Biochemist: The target is the protein component of ribonuclease P, the enzyme that trims precursor tRNAs.

Its sequence is: MLKLKTKSEFLKVYNQGEKHFGYFQLIYFKKNNLNENRLGVVASKKTGNAVCRNKLKRLFRENFRKQDENLKQGYDIVFIAKKNAGEQFKTLSLSMIEKDSVKIFKRAKMFL

The starting binder is this nanobody: QVQLQESGGGLVQPGGSLRLSCAASGFTLSENNMYWVRQAPEKGLEWVSTIISDIDKIYYKDSVKGRFTVSRDNAKNTLYLQMNSLKPEDAAQYYCAKEPPGSRRGGIEYLSRGQGTQVTVSS

Where does it sit?

Structural biologist: It covers a helix bearing target L11, Y14 and N15, strands bearing K19, L26, Y28 and I80, and nearby K46. Numbering runs sequentially along each chain, without an antibody scheme. All structures and binding outcomes here are computed, not measured.

Biochemist: What if the binder takes Y to I at position 59 and S to W at position 103?

Structural biologist: Y59, in CDR2, rests against target K7, L11 and Y14, while S103, in CDR3, hydrogen-bonds to target H20. This variant is predicted to bind much more weakly, with no reliable pose. Either lost aromatic packing or added bulk could be responsible.

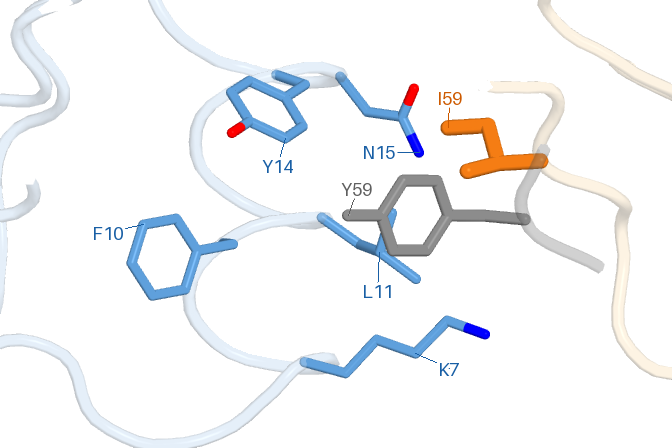
Y to I at position 59, with the old side chain gray, the new one orange, and target residues including K7, L11 and Y14 blue. Here and below, any dashes link polar atoms that lie close in one sampled model; the text follows the consensus of the predictions, so the two can differ.

Biochemist: And N to E at position 33 with G to Y at position 102?

Structural biologist: N33, in CDR1, hydrogen-bonds to target Y28, and G102, in CDR3, grazes target K19. Predicted binding is far weaker. No trustworthy pose emerges, so neither swap can be singled out.

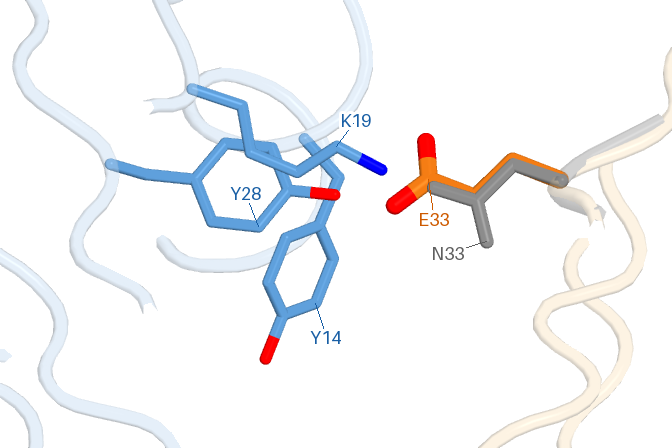
N to E at position 33, overlaid on the earlier pose near target Y14, K19 and Y28.

Biochemist: What about D to V at position 54?

Structural biologist: In CDR2, D54 forms a salt bridge with target K19, hydrogen-bonds to Y28 and touches L26. The variant is expected to bind more weakly. Valine contacts only target I80, which binder I55 loses, probably too little packing to repay the polar bonds.

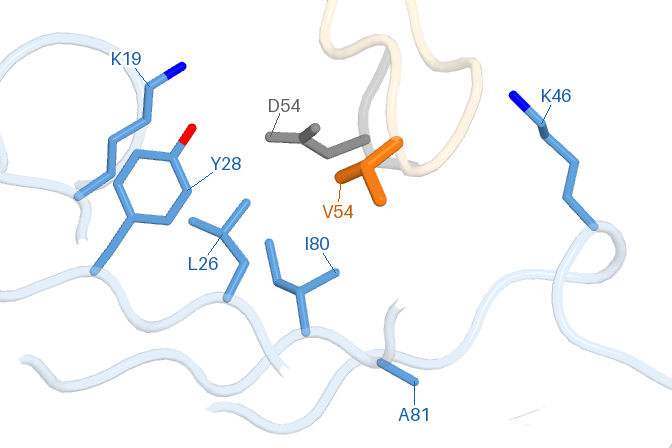
D to V at position 54, among target K19, L26, Y28 and I80.

Biochemist: Take T to N at position 50 and S to R at position 53.

Structural biologist: Both lie in CDR2, where T50 hydrogen-bonds to target N15 and S53 has a backbone hydrogen bond with target K46. Modelled binding weakens. N50 keeps its bond, but R53 only brushes K46, which may explain the drop.

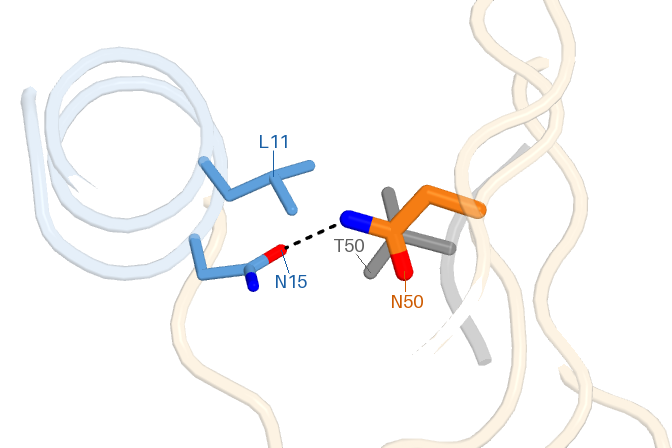
T to N at position 50, beside target L11 and N15.

Biochemist: How about K to R at position 57 and G to T at position 106?

Structural biologist: K57, in CDR2, has no lasting contact, and G106, in CDR3, skims target N15 and Q16. The pair is predicted to bind more tightly and becomes the current lead, on which the next swaps are made. T106 hydrogen-bonds to the backbone of target Y14 and G17 and nestles against G17. R57 stays unengaged, so threonine's anchoring is the likelier cause, though it isn't isolated.

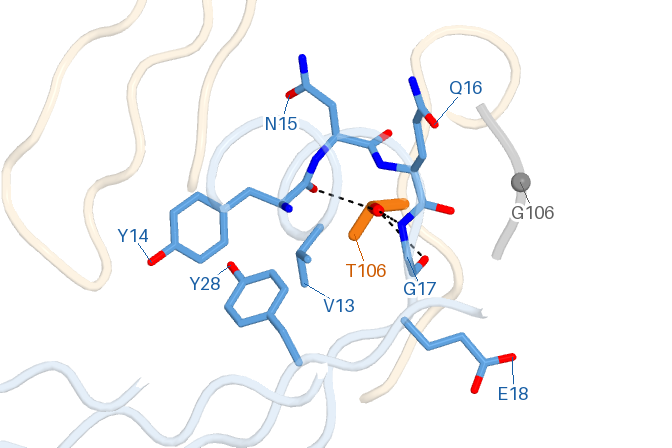
G to T at position 106 near target Y14 and G17, with the old binder overlaid on the new pose.

Biochemist: And next door, G to Y at position 107?

Structural biologist: G107 shares a backbone hydrogen bond with target N15. The prediction is much weaker binding. Tyrosine leans on target Q16 instead, and binder D54 loses its polar bonds. Glycine probably permits a close approach that a large ring prevents.

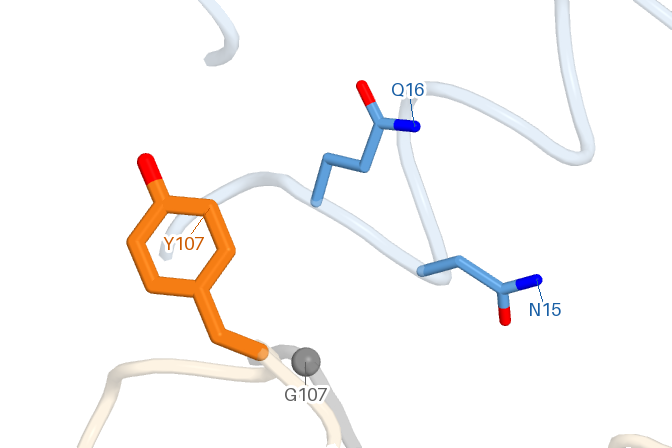
G to Y at position 107, beside target N15 and Q16.

Biochemist: What of N to W at position 33 with Y to Q at position 59?

Structural biologist: In the current lead, N33 bonds to target Y28 and Y59 covers target L11 and Y14. Computed binding falls sharply, and the pose is uncertain. Crowding at 33 and lost packing at 59 are both plausible.

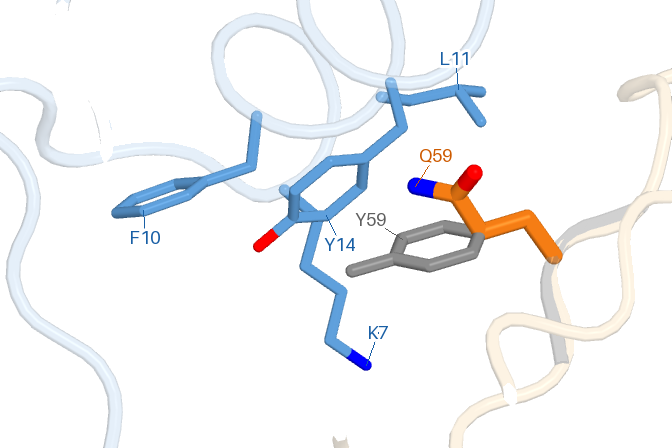
Y to Q at position 59, overlaid on the earlier pose near target L11 and Y14.

Biochemist: Consider N to H at position 33 and R to K at position 105.

Structural biologist: N33 holds target Y28, and R105, in CDR3, lies against target E18. This variant is predicted to bind far more weakly. It has no dependable pose, so contacts cannot explain why.

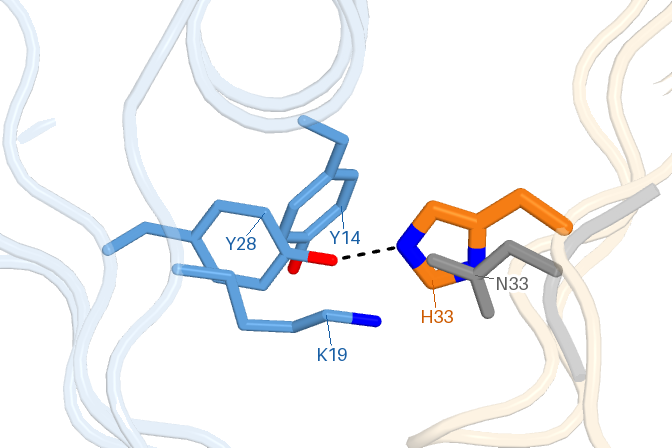
N to H at position 33, near target Y14, K19 and Y28.

Biochemist: And R to P at position 104 with R to Y at position 105?

Structural biologist: R104 pairs its backbone with that of target K19, while R105 touches target E18. Much weaker binding is expected, without a settled pose. Proline lacks a backbone NH and might distort CDR3, but tyrosine could contribute too.

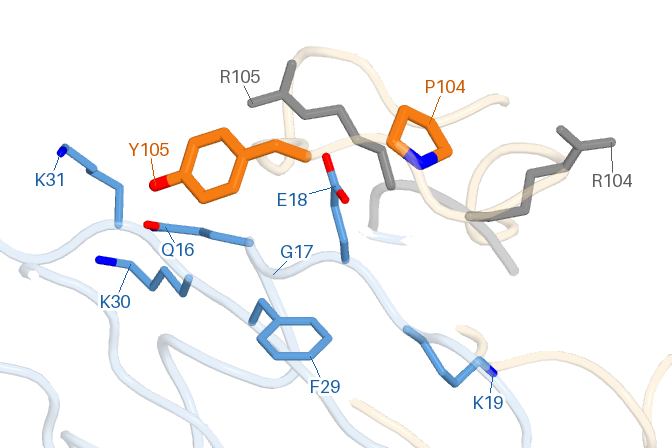
R to P at position 104 and R to Y at position 105, near target E18 and K19.

Biochemist: What happens with Y to T at position 35 and I to L at position 52?

Structural biologist: Y35, in CDR1, grazes target Y14 and N15, and I52, in CDR2, presses on Y14. Predicted binding is essentially unchanged, so the current lead stays. T35 makes no steady contact, while leucine still meets Y14. Gains at target S44 and K7 may offset lost hydrogen bonds to N15 and K46.

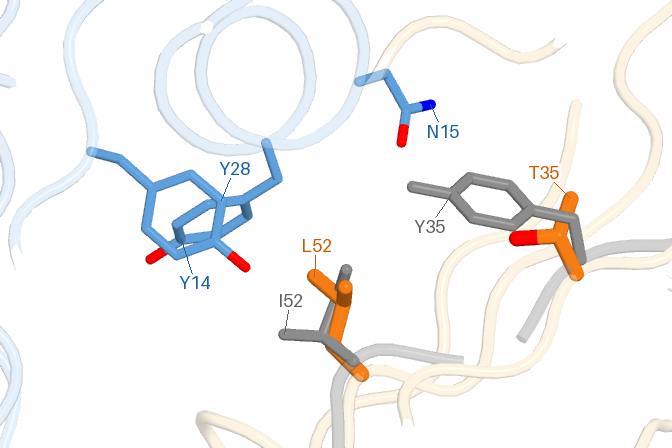
Y to T at position 35 and I to L at position 52, near target Y14 and N15.

Biochemist: How about Y to E at position 59 and E to Q at position 99?

Structural biologist: Y59 covers target L11 and Y14, and E99, in CDR3, forms a salt bridge with target K19. The variant is modelled to bind much more weakly, in a shifted pose. E59 pairs with target K7 but leaves Y14, and Q99 merely brushes target N15. The new salt bridge apparently cannot cover those losses.

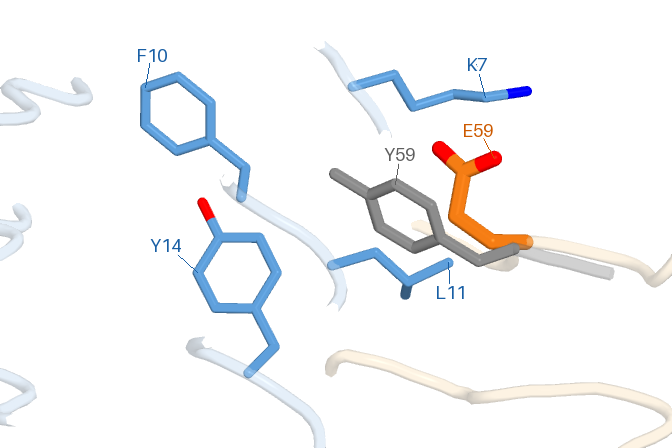
Y to E at position 59, beside target K7, L11 and Y14.

Biochemist: And D to T at position 56 with Y to V at position 59?

Structural biologist: D56, in CDR2, pairs its charge with target K46, and Y59 lies over target L11 and Y14. Binding is predicted to be far weaker, with no convincing pose. That again suggests the ring matters, although removing the charge may also hurt.

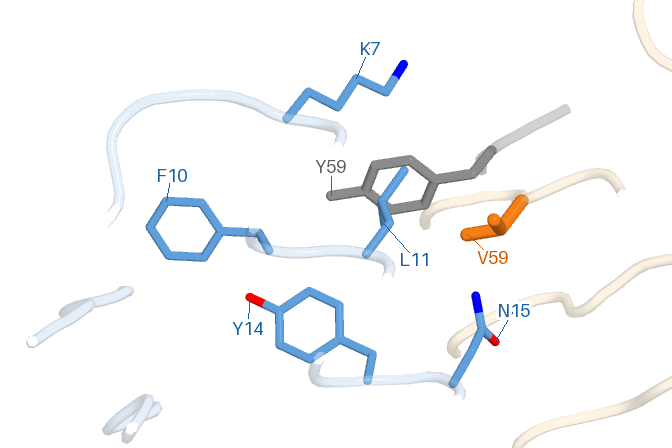
Y to V at position 59, near target K7, L11 and Y14.

Biochemist: What does R to N at position 105 do alone?

Structural biologist: R105 rests on target E18. The variant is expected to bind more weakly. Asparagine only skims target Q16, and binder S103 stops packing against target H20. Arginine's reach and charge probably suit the acidic E18 better.

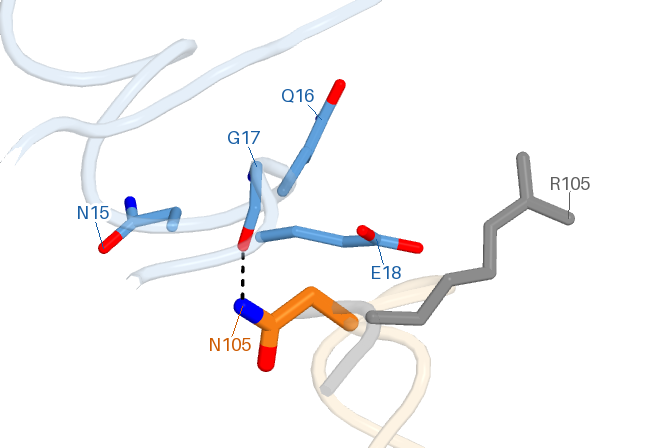
R to N at position 105 near target Q16 and E18, with the old binder overlaid on the new pose.

Biochemist: Take I to W at position 52 and S to T at position 53.

Structural biologist: I52 touches target Y14, and S53 bonds to target K46. Computed binding is weaker. Tryptophan spans target Y14 and N15, but T53 disengages and hydrogen bonds to target Y28 and N15 vanish. The large ring may displace its neighbours.

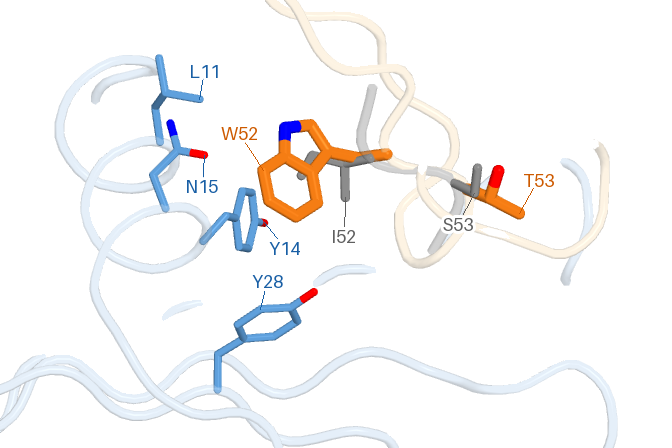
I to W at position 52 and S to T at position 53, near target Y14, N15 and Y28.

Biochemist: What about D to I at position 54?

Structural biologist: D54 has its polar bonds to target K19 and Y28 and touches L26. This variant is predicted to bind more tightly and becomes the current lead. Isoleucine fits against target L26, I80 and K82. Unlike valine, it seems to bury enough nonpolar surface to outweigh the lost bonds.

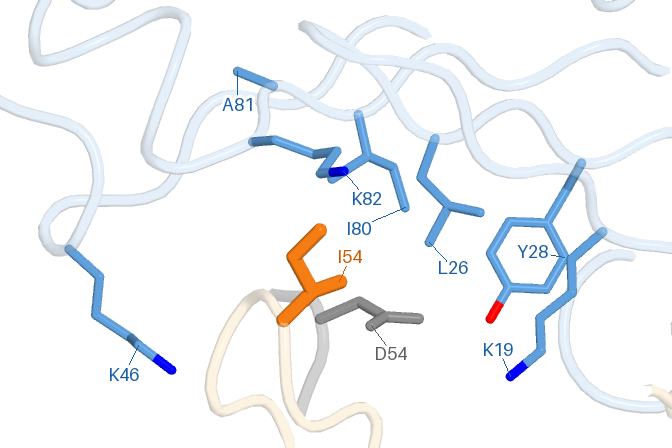
D to I at position 54, among target K19, L26, I80 and K82.

Biochemist: And I to V at position 54 from there?

Structural biologist: I54 contacts target L26, I80 and K82. Shortening it weakens predicted binding. Valine keeps the first two but misses K82, suggesting that one extra carbon provides useful reach.

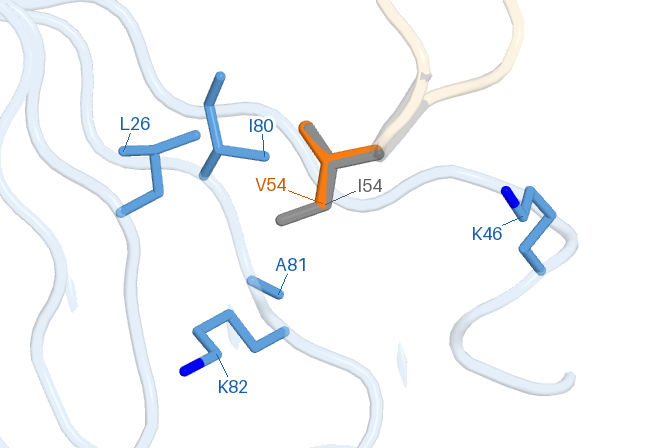
I to V at position 54, beside target L26, I80 and K82.

Biochemist: How about S to Q at position 53 and P to R at position 100?

Structural biologist: S53 has its backbone bond with target K46, while P100, in CDR3, has no stable contact. Modelled binding tightens, and both swaps enter the current lead. Q53 keeps the same bond, R100 stays unengaged, and binder I55 regains target I80, lost when I54 arrived. These contacts don't clearly explain the gain.

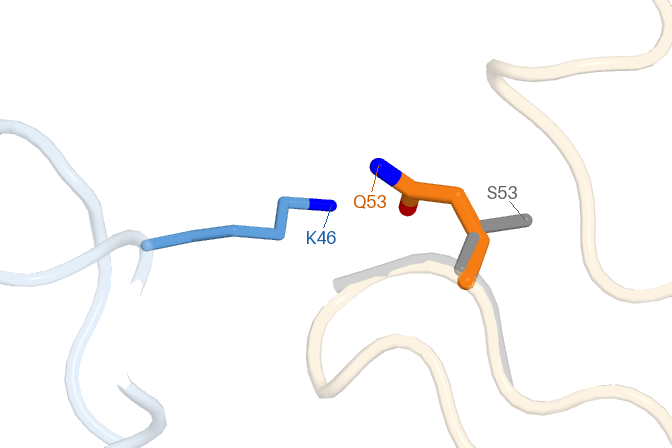
S to Q at position 53, beside target K46.

Biochemist: And Y to I at position 35 with R to N at position 104?

Structural biologist: Y35 brushes target N15. R104 now touches target E18 and hydrogen-bonds to H20 and the K19 backbone, though it sits near the target's positive R107. The variant is predicted to bind more weakly. I35 has no steady contact, and N104 keeps K19 but loses E18 and the H20 hydrogen bond. Arginine's reach may outweigh the repulsion, but either swap could be responsible.

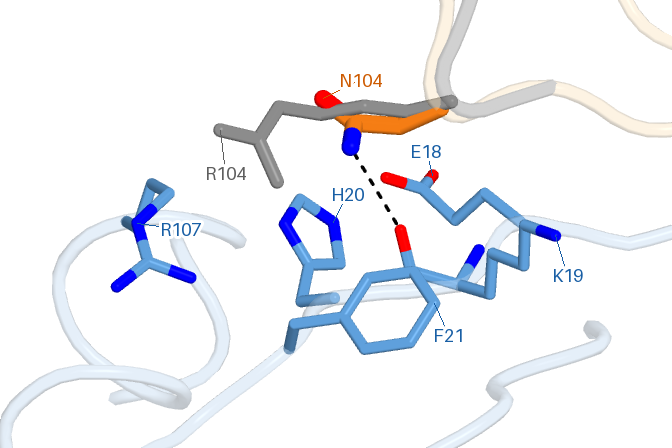
R to N at position 104, near target E18, K19, H20 and R107.

Biochemist: Which design comes out best overall?

Structural biologist: The current lead, carrying Q53, I54, R57, R100 and T106. It is predicted to bind much more tightly than the start, with a confidently modelled interface.

Its sequence is: QVQLQESGGGLVQPGGSLRLSCAASGFTLSENNMYWVRQAPEKGLEWVSTIIQIIDRIYYKDSVKGRFTVSRDNAKNTLYLQMNSLKPEDAAQYYCAKERPGSRRTGIEYLSRGQGTQVTVSS

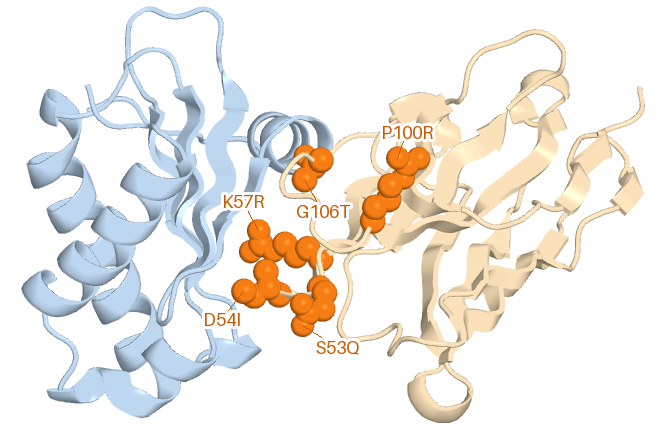
The final complex, with the target pale blue, the binder pale orange and side chains that differ from the start as orange spheres.

Biochemist: So what does this target want from a binder?

Structural biologist: The predictions favor nonpolar packing from CDR2: isoleucine at 54 reaching target L26, I80 and K82, with I55, a medium aliphatic residue at 52 and tyrosine at 59 around target Y14. In CDR3 they favor threonine at 106 and glycine at 107 bonding to the target's backbone, and long arginines at 104 and 105. Binder N33 and E99 supply polar links to target Y28 and K19.

They disfavor valine at 54, asparagine at 105, tyrosine at 107 and possibly bulk at 52. Every variant replacing N33 or Y59 is also predicted to bind much more weakly, so both look worth keeping, though each of those variants carries a second swap.